# Designing a nanobody against a radical SAM pair-associated protein

The target is a radical SAM pair-associated protein from Acetomicrobium, possibly just one domain of it.

Target sequence: MSYYKSTTVTFCNDGYLVCLHRLFYSQTAIFAAAYKFTGKNIVKIFPMDERSIGVLFKPKNGRTLTEVENDAQIFVNEVLDQQIRLNLEREFGHIRDVIVEYAFSPVKKNF

Starting nanobody: QVQLQESGGGLVQPGGSLRLSCAASGTSLRNKVLGWYRQAPGKERELVASIYPNDRGYYAESVEGRFTISRDNVKNTLYLQMNSLKPEDTAMYYCRDYVDDSWGQGTQVTVSS

The predicted pose of the binder on its target:
Amino acid sequence: MSYYKSTTVTFCNDGYLVCLHRLFYSQTAIFAAAYKFTGKNIVKIFPMDERSIGVLFKPKNGRTLTEVENDAQIFVNEVLDQQIRLNLEREFGHIRDVIVEYAFSPVKKNF
Amino acid sequence: QVQLQESGGGLVQPGGSLRLSCAASGTSLRNKVLGWYRQAPGKERELVASIYPNDRGYYAESVEGRFTISRDNVKNTLYLQMNSLKPEDTAMYYCRDYVDDSWGQGTQVTVSS
Repeated sequence: MSYYKSTTVTFCNDGYLVCLHRLFYSQTAIFAAAYKFTGKNIVKIFPMDERSIGVLFKPKNGRTLTEVENDAQIFVNEVLDQQIRLNLEREFGHIRDVIVEYAFSPVKKNF
Repeated sequence: QVQLQESGGGLVQPGGSLRLSCAASGTSLRNKVLGWYRQAPGKERELVASIYPNDRGYYAESVEGRFTISRDNVKNTLYLQMNSLKPEDTAMYYCRDYVDDSWGQGTQVTVSS
């Protein structure tokens, strides 16, 4: 029984499907990445199973399937980038917030 | 125009088997992400199994090893083979086309002594 597969782009429903494992990719990262592609593609996000989210890219405004496939491949890299940004924020965001608060908070240094 | 019709449900004893069918009209099931859901009385509808365009299946833990999802593109029909049935499997079973957000009408499966 196959459970998890590497991120691949597969022909599906007259478009291209990217399957993302929920362990590695959050809805926040998926939305942030997918938003960049909604101008050129019909993009649908749906639960595939307990462990996976599907993102389907379909042609918009006369685009070819080759163009849509290319966008889906670019999306794979973009969703990884968005998730890495979220992971860094989770690990280091408190430190950044303290630095920003200290640097831009004129009233807290009253002597 | 798109219609999904489930069949094959019924009353069966624990340990028994059933094969559910979902016949589609107005659309092709080829190269689609499809699924079987079930709903027991007083519970939310839950995912049982999904099938990918490459016919790879994914299963809820509660049914893994006992249920098999498959597709016949010639008959335009989705199947759920259910083996080693338990009373907990008693529910109304629905097929779904995830992308077109289409549901069937459901077929009742009852597992009891």

The site is a patch of strands and loops. The target's strands supply hydrophobic side chains such as F11, F46 and M48 alongside charged K44, D49 and K58, while its loops add N13, D14, E50 and R51. Numbering runs sequentially along each chain, with no antibody scheme.

Nothing here is measured: all structures and binding effects are computational predictions. Every substitution is made in the nanobody, on the best design so far, called the template. The starting template has no reliably modelled position on the target.

## Y58Q + D101N

An aromatic ring in CDR2 and an acid in CDR3, neither with known contacts, both become amides. According to the prediction, this design binds worse than the template. Its placement stays uncertain.

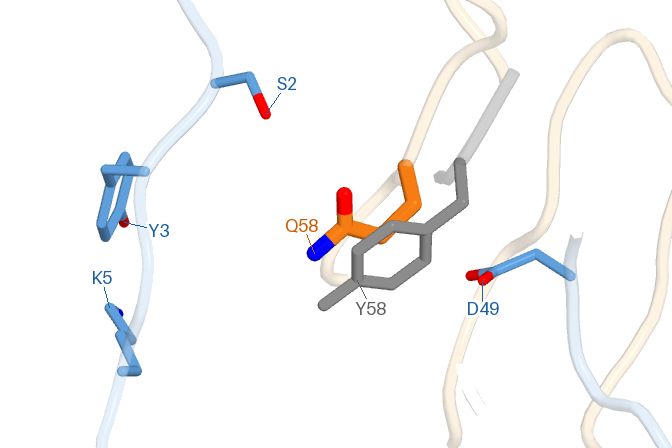
Y58Q near the target's Y3, K5 and D49, with the old side chain gray, the new one orange and target residues blue, as in all close-ups. In every panel, a dashed line is a polar contact in that particular model; the description keeps to bonds found in a majority of the models.

## V33Y

A small CDR1 valine, its partners unknown, becomes a bulky aromatic. With V33Y in place, predicted binding is weaker, and no dependable model shows why.

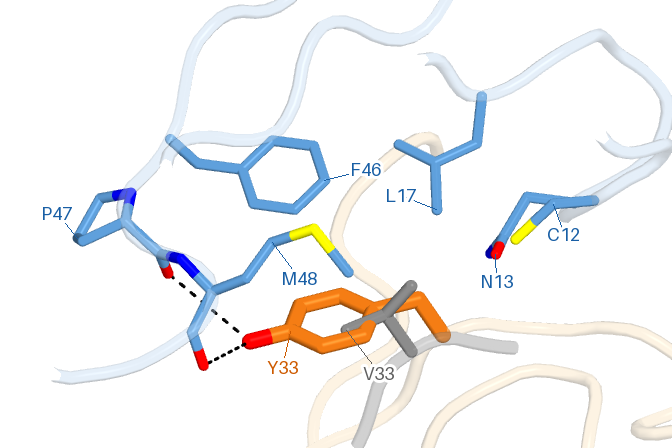
V33Y with the target's C12, N13, F46 and M48.

## Y59F + D97S + D101N

CDR2 loses a hydroxyl and CDR3 loses two negative charges, all at positions without established contacts. Computed affinity falls, and the nanobody still finds no settled position.

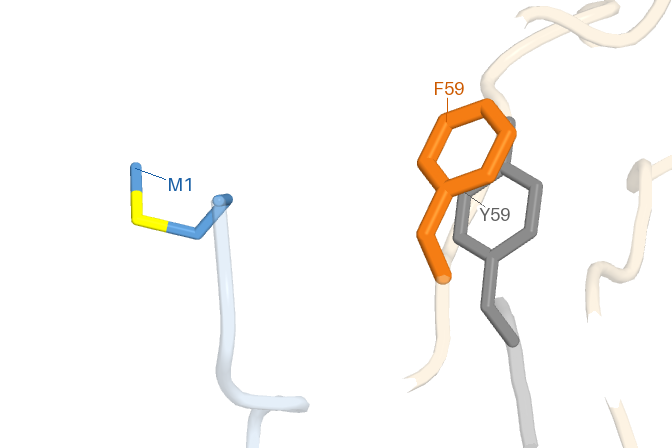
Y59F beside the target's M1.

## S50E + V99L

This design adds an acid to CDR2 and lengthens a hydrophobic side chain in CDR3, again with no contacts to go on. The pair seems to hurt predicted binding, and the docking remains ambiguous.

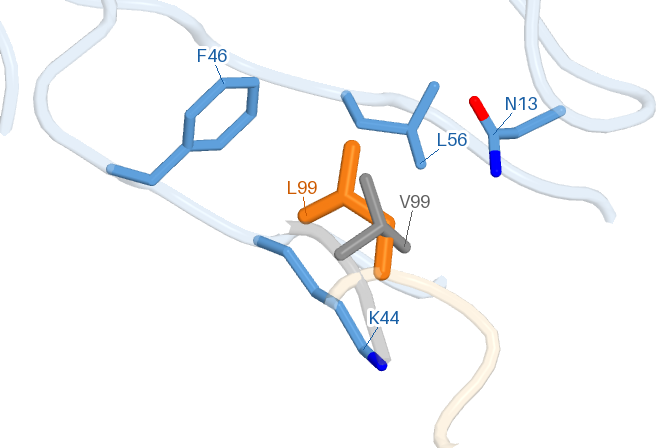
V99L with the target's N13, K44, F46 and L56.

## V33T + Y52L + Y98F

CDR1 gains a hydroxyl, while unplaced tyrosines in CDR2 and CDR3 become purely hydrophobic. The prediction puts this design below the template. No trustworthy interface emerges to separate the three effects.

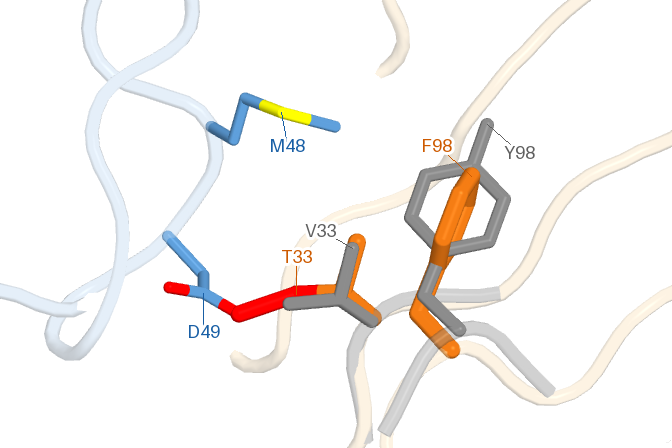
V33T and Y98F near the target's M48 and D49, with the old binder laid onto the new pose.

## P53M + V99Y

A rigid CDR2 proline becomes a flexible methionine, and the CDR3 valine grows into a ring. Neither original has a known partner. Modelled binding is weaker, with the placement still unresolved.

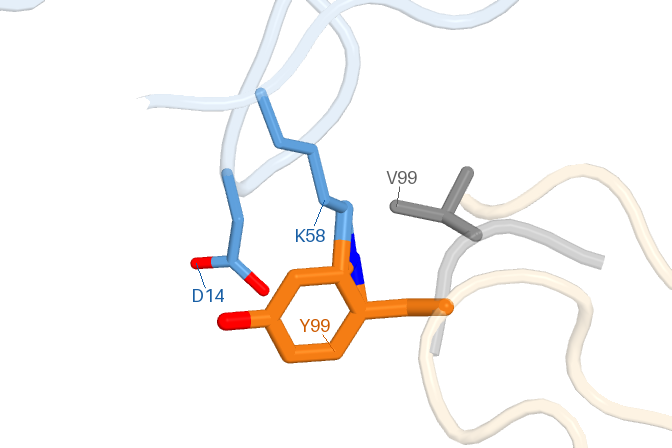
V99Y near the target's D14 and K58, with the old binder laid onto the new pose.

## N31S

A CDR1 asparagine with no assigned contacts shrinks to serine, staying polar. Expected affinity drops, for reasons the uncertain structure cannot reveal.

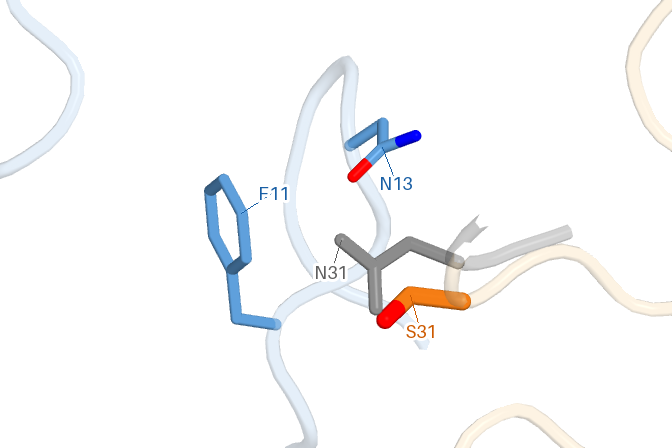
N31S with the target's F11 and N13.

## D100L

An unplaced CDR3 aspartate gives way to a hydrocarbon side chain of similar shape. This appears to harm predicted binding, and again yields no reliable complex.

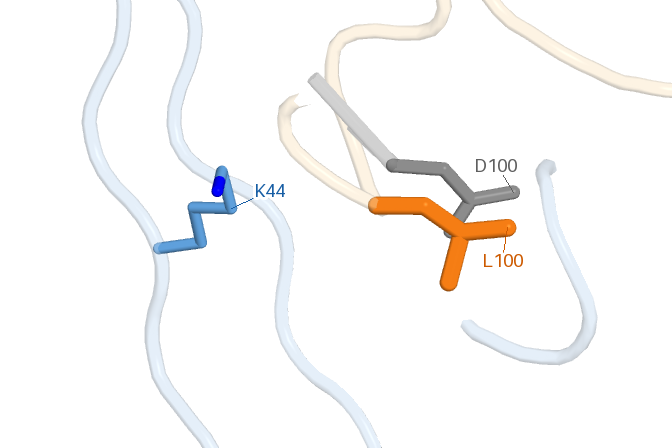
D100L beside the target's K44.

## Y52N + V99A

Side chains in CDR2 and CDR3, their contacts unknown, both get smaller. The design is predicted to bind worse and does not dock convincingly. The starting sequence remains the template.

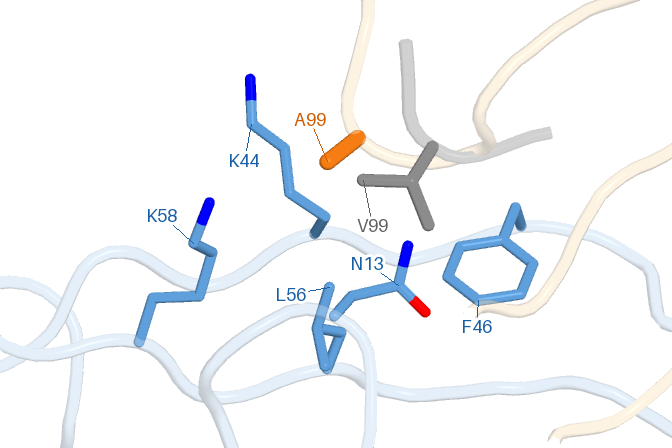
V99A with the target's N13, K44, F46 and L56.

## N31Y + Y52R + Y98F

CDR1 gains a ring, CDR2 a positive charge, and CDR3 loses a hydroxyl, all at positions with no defined partners. With these in place, predicted binding is stronger, and the design becomes the template.

There is now a credible interface. The binder's Y31 rests on the target's F11 and forms a backbone-to-backbone hydrogen bond with N13. The binder's R52 lies against the target's C19 and M48, makes a salt bridge with D49 and hydrogen-bonds to S52. The binder's F98 covers the target's F46, P47 and M48.

Arginine plausibly suits its spot because its long stem can lie on hydrophobic residues while its tip reaches an acid. Still, no substitution can take sole credit, and Y98F also appears in an earlier losing combination.

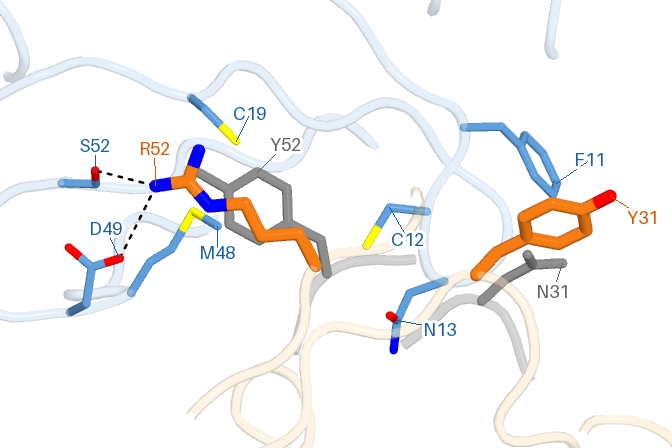
Y52R and N31Y with the target's F11, N13, C19, M48, D49 and S52.

## F98I

The CDR3 ring lying across the target's F46, P47 and M48 becomes a compact, branched isoleucine. Computed affinity rises sharply, and F98I is carried forward.

I98 itself touches only the target's F46, and the binder's V99 loses the target's L56. The gains come elsewhere: the binder's Y58 hydrogen-bonds to the target's E50 and leans on R51, and the binder's D100 hydrogen-bonds to the target's N13. The smaller side chain may let the loops seat better while keeping a hydrophobic contact with F46.

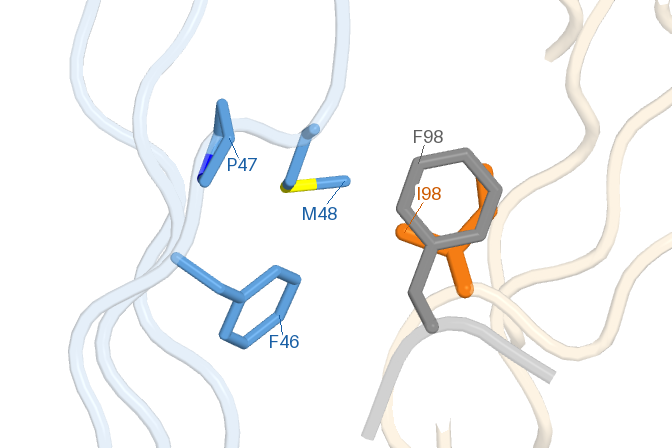
F98I with the target's F46, P47 and M48.

## Y31L + V99E

The binder's Y31 sits on the target's F11 and pairs with the backbone of N13. The binder's V99 nestles against the target's N13 and F46, with a backbone hydrogen bond to K44. Swapping in leucine and glutamate seems to hurt predicted binding badly.

The model no longer places the nanobody reliably. A likely cause is forcing a charge against the target's F46, where valine supplies a nonpolar surface, though Y31L may contribute.

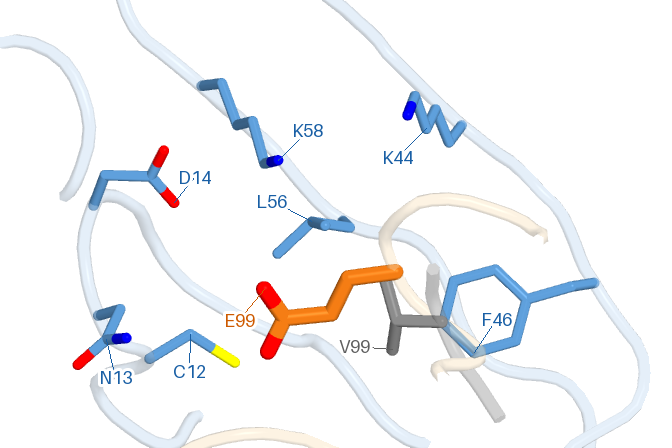
V99E with the target's N13, K44, F46, L56 and K58.

## V33I

The binder's V33, which touches the target's M48, grows by one carbon. According to the prediction, this design binds worse than the template.

I33 reaches the target's C12, L17 and F46 as well as M48, and makes a backbone hydrogen bond to N13. The binder's K32 and D97 also pick up N13. Meanwhile the binder's P53 loses the target's L17, and its Y58 loses R51. The added bulk may unsettle CDR2, but the contacts alone do not explain the loss.

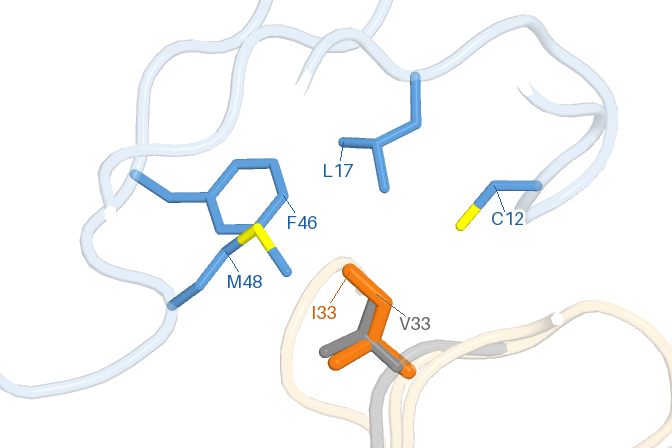
V33I with the target's C12, L17, F46 and M48.

## Y31F + R52N + Y58F

The binder's Y31 meets the target's F11 and N13, and its R52 engages C19, M48, D49 and S52. The binder's Y58 lies along the target's D49, E50 and R51, hydrogen-bonding to E50. With both tyrosine hydroxyls removed and the arginine replaced by asparagine, modelled binding is weaker.

F31 keeps the tyrosine's contacts, but N52 only grazes the target's L17 and M48. F58 shifts onto the target's C19, M48, D49 and S52, without the bond to E50. CDR1 gains some contact with the target's C12 and N13, while the binder's L47 and P53 lose D49 and L17, respectively. Stripping polar interactions from CDR2 probably accounts for the decline, although no substitution is isolated.

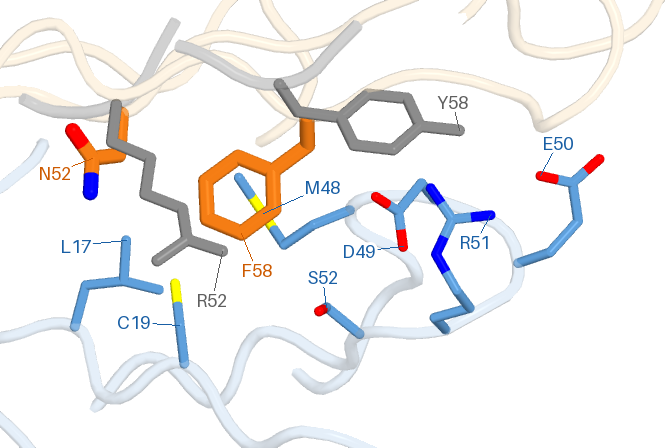
Y58F and R52N with the target's C19, M48, D49, E50, R51 and S52.

## Y31N + V33L

Position 31, in contact with the target's F11 and N13, returns to asparagine, and the valine on the target's M48 becomes leucine. Predicted affinity rises, making this the template.

N31 preserves both the F11 contact and the backbone bond, suggesting that a ring is unnecessary there. L33 spans the target's F46 and M48 and adds a backbone hydrogen bond to N13. The binder's K32 and D97 also reach N13, and its V99 regains the target's L56. In exchange, the binder's R52 lets go of the target's C19 and S52, and P53 leaves L17.

V33I makes similar gains yet fares worse. Leucine branches farther from the backbone and may fit more comfortably, but Y31N could also be responsible.

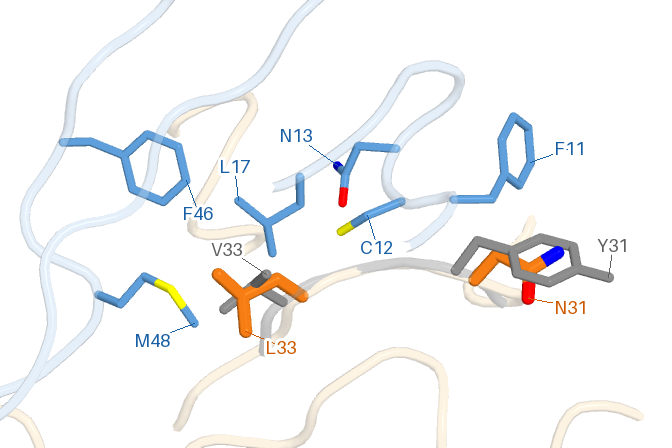
V33L and Y31N with the target's F11, N13, F46 and M48.

## D100N + D101E

The binder's D100 hydrogen-bonds to the target's N13 and forms a salt bridge with K58, whereas D101 has no consistent partner. Neutralizing the first and lengthening the second appears to harm predicted binding, so the template stays.

N100 merely brushes the target's N13 and K44, and E101 hardly reaches K44. Losing the salt bridge is the likeliest explanation, since an amide cannot replace an acid's attraction to lysine.

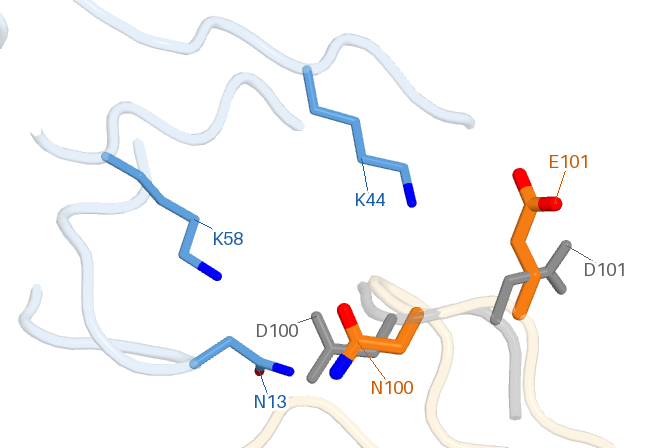
D100N and D101E with the target's N13, K44 and K58.

## What this target wants

The best design overall differs from the start by V33L + Y52R + Y98I. It has a confidently modelled interface and is predicted to bind far better.

Final nanobody: QVQLQESGGGLVQPGGSLRLSCAASGTSLRNKLLGWYRQAPGKERELVASIRPNDRGYYAESVEGRFTISRDNVKNTLYLQMNSLKPEDTAMYYCRDIVDDSWGQGTQVTVSS

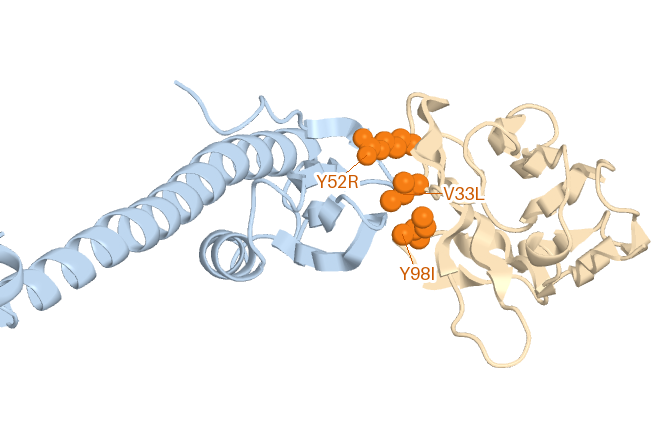
The final complex, with the target pale blue, the binder pale orange and side chains that differ from the start as orange spheres.

The predictions favor aliphatic side chains around the target's F46 and M48: leucine at binder position 33, isoleucine at 98 and valine at 99. Isoleucine over phenylalanine at 98 is the clearest single gain.

They also favor polar contacts around that core. The target's N13 takes backbone hydrogen bonds from binder positions 31 and 33, and further bonds from D97 and D100, with D100 also pairing with the target's K58. In CDR2, the preferred set is R52 against the target's M48, P53 on T10 and C12, and Y58 on D49 and R51. The framework's L47 also meets D49. The arginine's earlier salt bridge is not among the final contacts, so its reach may matter as much as its charge.

The predictions argue against a ring at binder position 98 and isoleucine at 33. More tentatively, because these were tested in combinations, they disfavor a charge at 99, a neutral residue at 100, and shortening R52 while removing the hydroxyl of Y58.